# Side-chain changes in a minibinder against a MIP18 family-like protein

The surface covered by the binder combined a small hydrophobic patch of valines and an alanine, a loop bearing an aspartate and a phenylalanine, and an arginine set among acidic residues. It belonged to a MIP18 family-like domain-containing protein from Pseudomonadota.

Target sequence: MMPPYALSASPMDPPEEGEVARCGTPLEPGTPAATVDAVIDVLREIYDPEIPVNIYDLGLIYDVSVEADGTCKILMTLTAPACPVAGTLPPEMAQRVAAIPGVGEVIITLAWDPPWTPERMSEVARVALDMF

Starting minibinder, 83 residues: SYARDQDRDIRRIRREIRRFKRLSRGKRKRVRDKAKVYLGKAEEFLEELERARREGASNAYKRELIDKIFKILRLTENLFRDN

All structures and binding effects described here were inferred by computation, not observed in experiments. Each variant was made from, and compared with, the template, meaning the best design up to that point.

## Helices 2 and 3 against the hydrophobic patch and loop

Variant 1 combined R30K and F45W in binder helix 2 with L75F in helix 3. On the target, R30 had touched R44, F45 had rested against D130 and F132, and L75 had grazed E123 and V127. The predicted effect was strongly negative. No reliable binding geometry emerged, and no single change could be blamed.

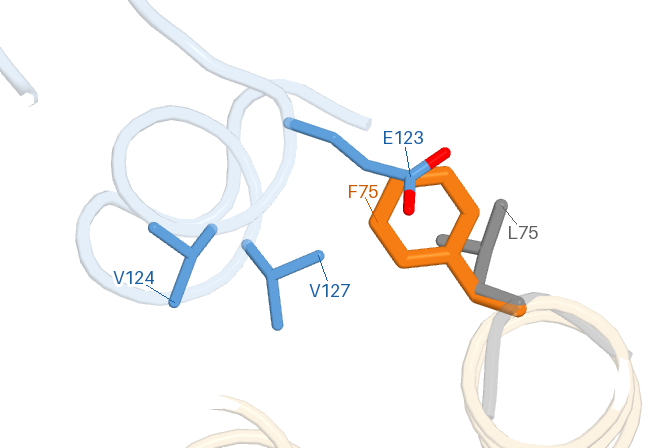
L75F overlaid on the template's pose near target E123, V124 and V127, with the old side chain gray, the new one orange and target residues blue. In every panel, a dashed line is a polar contact in that particular model; the text counts only contacts that most of the models share.

Variant 2 made K71Y and I72V, at two helix 3 positions that had contacted target F132. It scored below the template. Its placement on the target was uncertain, so contacts offered no explanation.

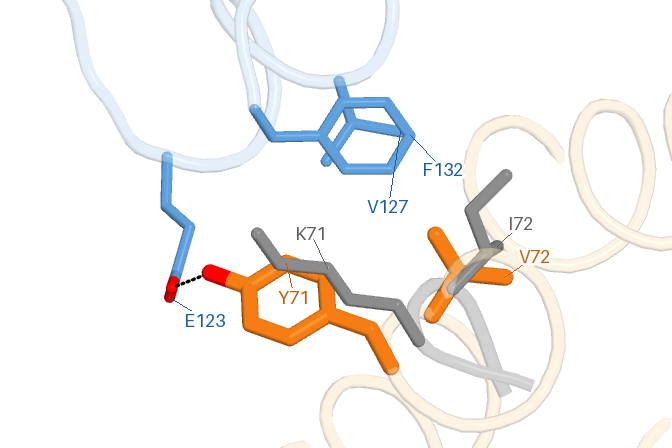
K71Y and I72V with target E123, V127 and F132.

Variant 3 paired K41H with K68V. In helix 2, K41 had lain against target V127 and formed a salt bridge with D130, while K68 in helix 3 had touched target F132. The pair was expected to hurt greatly. The complex was unresolved, but removing two positive charges plausibly weakened attraction to this acidic surface.

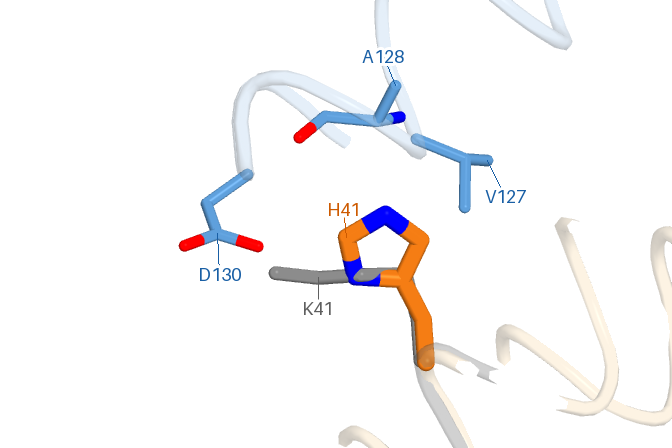
K41H overlaid on the template's pose, with target V127, A128 and D130.

Variant 4 carried R30K, V37L and Y38R, all in helix 2. On the target, R30 had met R44, V37 had covered V124 and A128, and Y38 had touched V124 and V127 while hydrogen bonding to E123. It underperformed badly in silico and could not be placed reliably. A bulkier residue and a new charge may have suited the hydrophobic patch poorly.

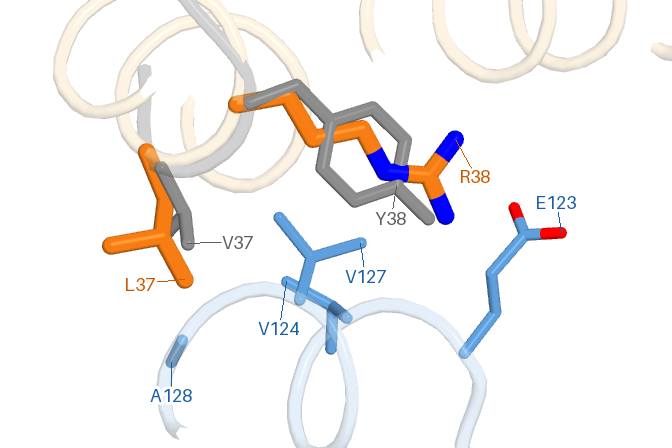
V37L and Y38R on the template's pose, with target E123, V124, V127 and A128.

Variant 5 contained K71Y alone, replacing a lysine that had leaned on target F132. It scored far below the template and gave no dependable complex. In this background, offering the phenylalanine an aromatic neighbor was not enough.

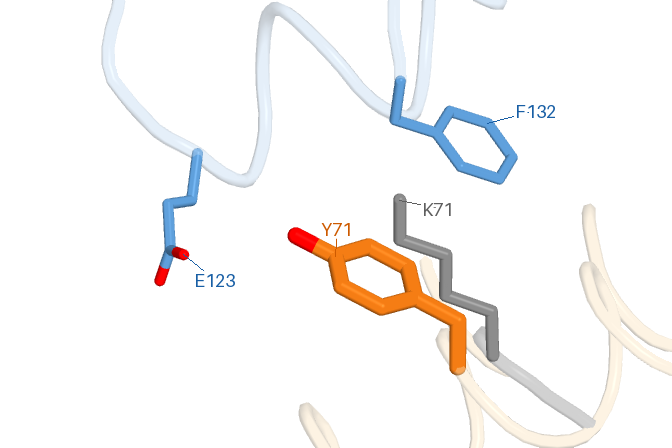
K71Y beside target E123 and F132.

Variant 6 introduced V37H, Y38M and I72L. The first two positions had covered the target's patch from E123 to A128, and I72 had touched target F132. The set was predicted to be highly deleterious. Its geometry was uncertain, though a polar histidine on the patch or the missing tyrosine ring could have contributed.

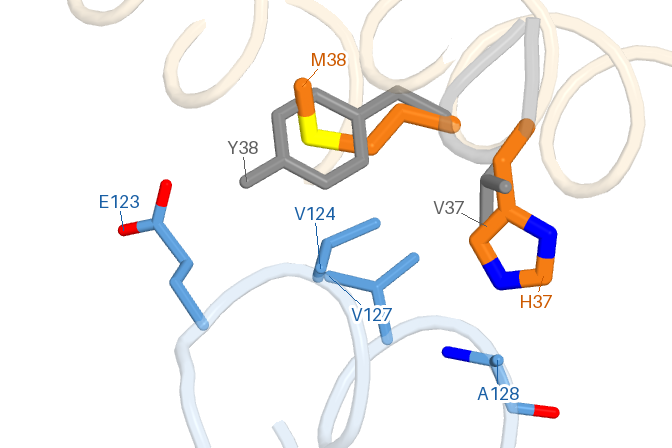
V37H and Y38M on the template's pose, with target E123, V124, V127 and A128.

Variant 7 made only K41Y, at the lysine contacting target V127 and D130. The predicted effect was strongly negative, and no trustworthy pose remained. Lysine offers both a hydrocarbon stem for packing and a positive tip for pairing with aspartate, and tyrosine probably could not replace that combination.

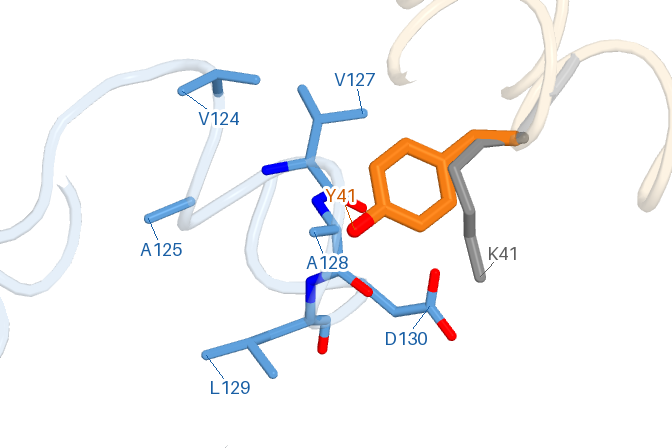
K41Y on the template's pose, with target residues including V127, A128 and D130.

Variant 8 combined K34A, F45W and L75P. On the target, K34 of helix 2 had brushed V124, F45 had met D130 and F132, and L75 had skimmed E123 and V127. It scored far below the template, without a settled binding mode. Proline may have disrupted helix 3, although its effect was not isolated.

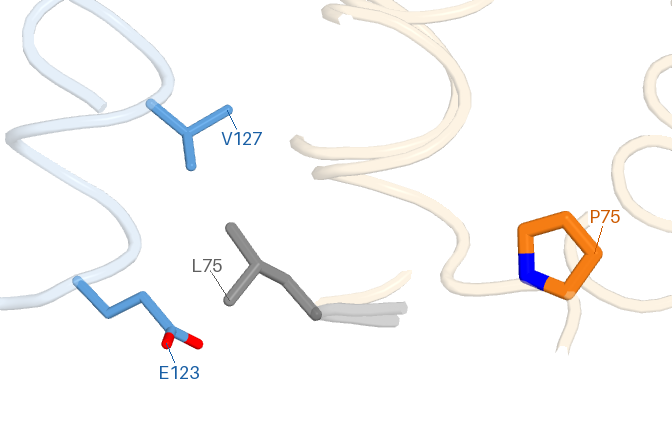
L75P on the template's pose, with target E123 and V127.

Variant 9 carried K34Y, K41N and L75Y, altering the two light contacts at positions 34 and 75 and the salt bridge to target D130. These changes were expected to hurt severely. New contacts could not be assigned, but a short, neutral asparagine could not have kept that bridge.

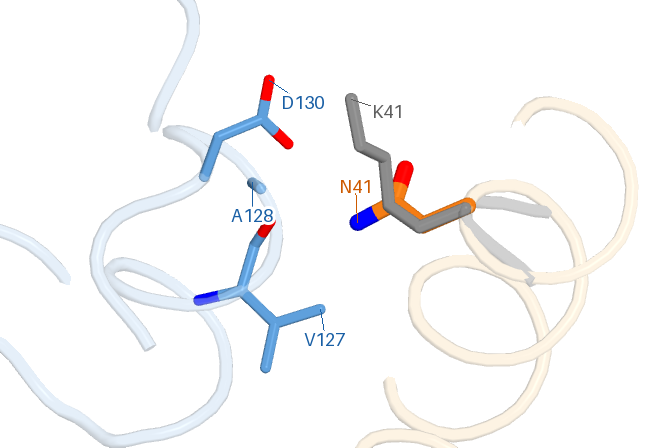
K41N on the template's pose, with target V127, A128 and D130.

## The two ends of the interface, at target R44 and F132

Variant 10 made R30Y, F45R and K71F. R30 had lain against target R44, F45 and K71 had shared target F132, and F45 had also touched D130. It underperformed by a wide margin in silico. Without a credible complex, the cause stayed open.

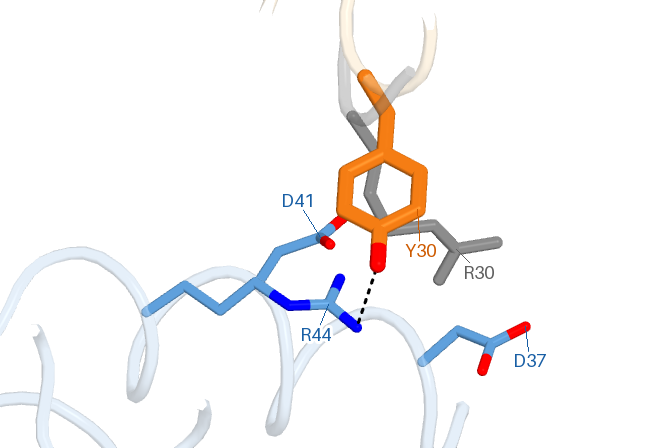
R30Y with target D37, D41 and R44.

Variant 11 joined K27Y, at a binder loop position lacking steady target contact, to K71Y, where the lysine had touched target F132. The predicted effect was negative. Its pose was again too uncertain to supply a reason.

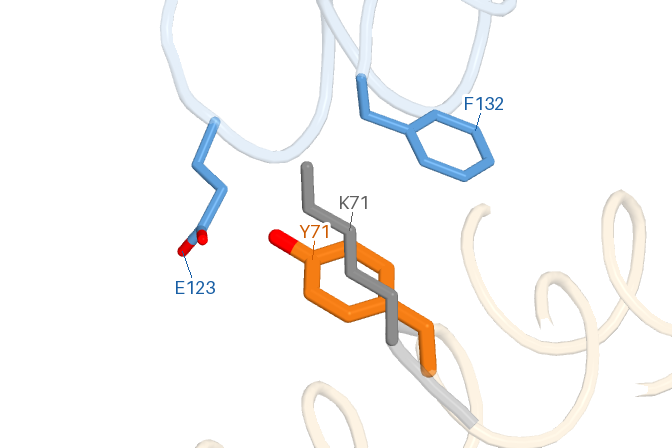
K71Y with target E123 and F132.

Variant 12 reversed a charge with K34D, where the lysine had only brushed target V124. It scored far above the template and took its place. D34 packed against target V124 and formed a salt bridge with R44, despite lying near the like-charged D57. Binder R30 gained a salt bridge to target D37, while Y38 lost its contacts with target E123. The likely explanation was that an acid complemented R44, which the lysine would have tended to repel.

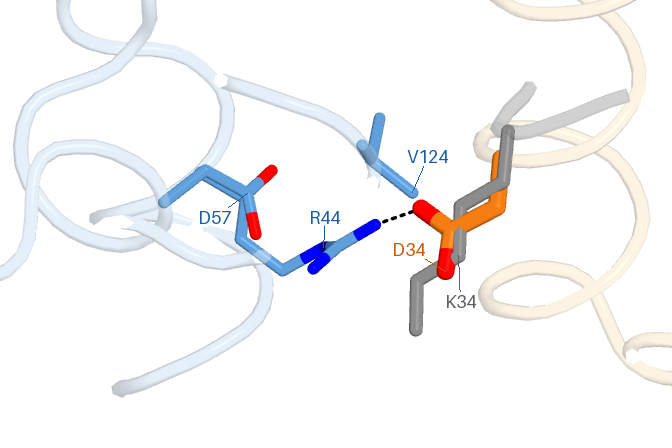
K34D with target R44, D57 and V124.

Variant 13 added Y38R and K68F to this D34 template, in which Y38 had covered target V124 and V127 and K68 had touched target F132. The pair was predicted to be highly deleterious and yielded no reliable pose. As in variants 4 and 6, losing the tyrosine's packing may have mattered, but it was never removed alone.

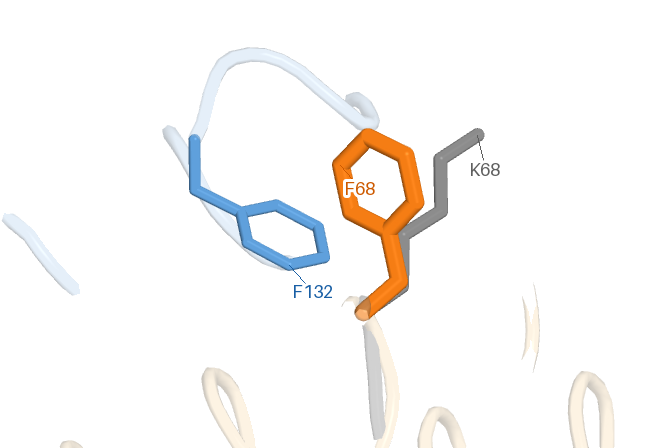
K68F on the template's pose beside target F132.

## Polar contacts around the hydrophobic center

Variant 14 combined F45M, K71Y and I72V. All three old residues had contacted target F132, and I72 had also reached V127. It outperformed the template in silico, and all three changes were carried forward. Each new residue packed against F132, and Y71 hydrogen bonded to target E123. Binder Y38 gained a hydrogen bond to the backbone of target V124, and K41 gained contact with F132.

The two helix 3 changes had scored below the starting design in variant 2, so their effect appeared to depend on context. D34 may have anchored the binder, or the flexible M45 may have made room for the tyrosine.

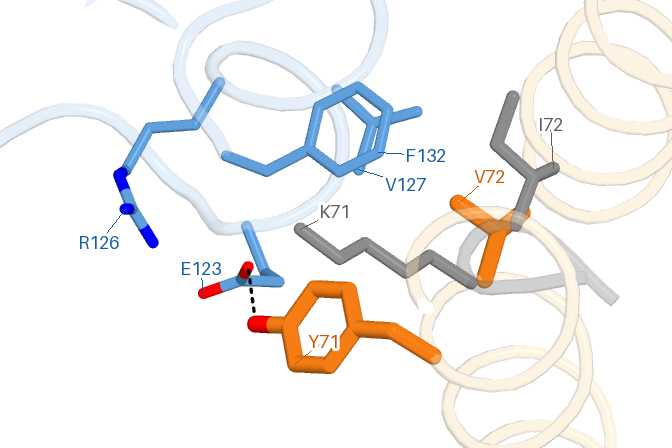
K71Y and I72V with target E123, R126, V127 and F132.

Variant 15 made R30Y and D34M. In the template, R30 had touched target R44 and D34 had touched target V124 near D57, placing each beside a like charge. The predicted effect was strongly negative. Y30 nevertheless packed against R44 and hydrogen bonded to D57, and M34 kept the V124 contact, so the contacts did not explain the result. Losing the acid near R44 was a possible cause, although that salt bridge was absent from this template's model.

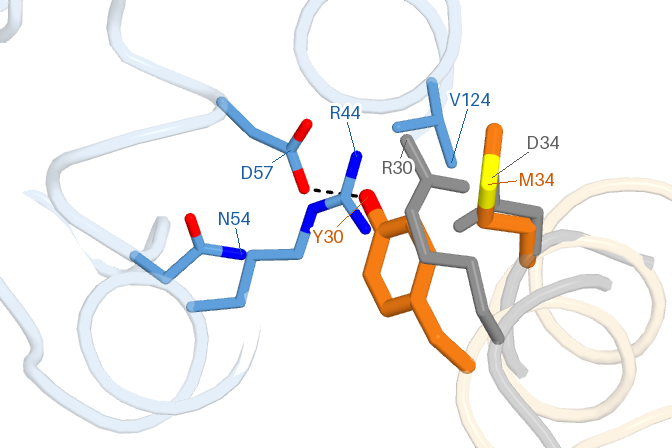
R30Y and D34M with target R44, N54, D57 and V124.

Variant 16 made the single change K41V, where the lysine had touched target V127 and F132 and paired with D130. It scored far below the template and could not be positioned with confidence. Like the histidine, tyrosine and asparagine tried there earlier, valine probably lacked the needed combination of reach and positive charge.

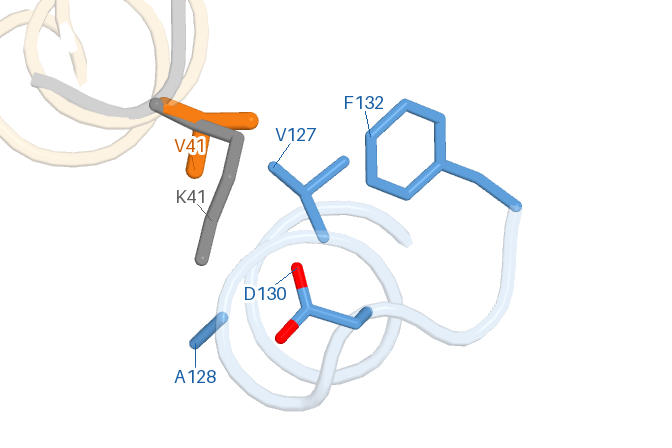
K41V on the template's pose, with target V127, A128, D130 and F132.

Variant 17 paired A3D with M45K. A3, in helix 1, had made no lasting target contact, and M45 had rested on target F132. The pair was predicted to be beneficial and was retained. D3 likewise made no steady contact, whereas K45 kept the F132 packing and added a salt bridge to target D130. Binder K68 gained a hydrogen bond to the F132 backbone, and Y38 lost its bond to the V124 backbone. The added bridge was the likelier reason, but the two changes were not tested separately.

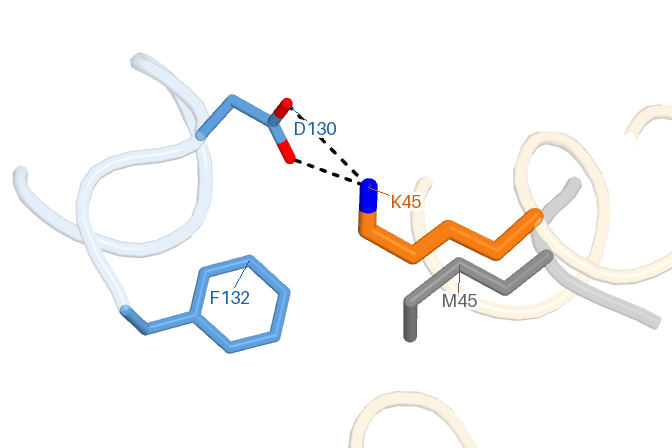
M45K with target D130 and F132.

## The interface as a whole

The best design was variant 17, which carried A3D, K34D, F45K, K71Y and I72V and scored far above the starting design.

Final sequence: SYDRDQDRDIRRIRREIRRFKRLSRGKRKRVRDDAKVYLGKAEEKLEELERARREGASNAYKRELIDKIFYVLRLTENLFRDN

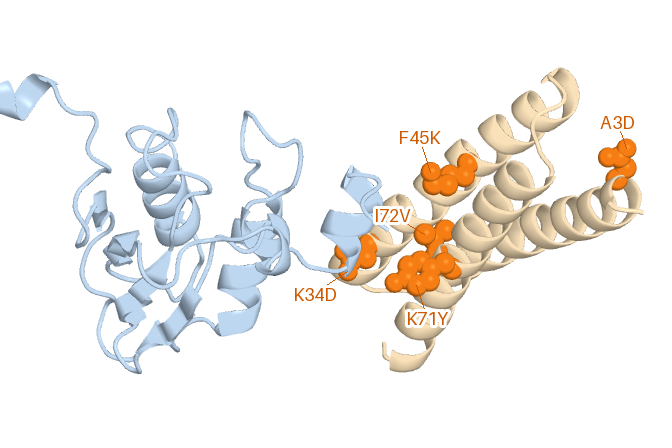
The final complex, with the target pale blue, the binder pale orange and side chains that differ from the start as orange spheres.

The predictions favored a nonpolar center flanked by matched charges. At the center, binder V37 and Y38 covered target V124, V127 and A128. On one side, aspartate at position 34 paired with target R44, the clearest single predicted gain, while binder R30 reached target D41 and the backbone of D37. On the other, lysines at binder positions 41 and 45 paired with target D130 and packed against F132. Binder K68, Y71 and V72 also gathered around F132, with the tyrosine bonding to target E123, although Y71 was favored only alongside other changes.

The predictions argued most directly against lysine at position 34 and against replacing K41. Less directly, because the changes came in combinations, they disfavored replacing R30 or K68, putting polar or charged residues in place of V37 and Y38, and placing proline or an aromatic ring at position 75.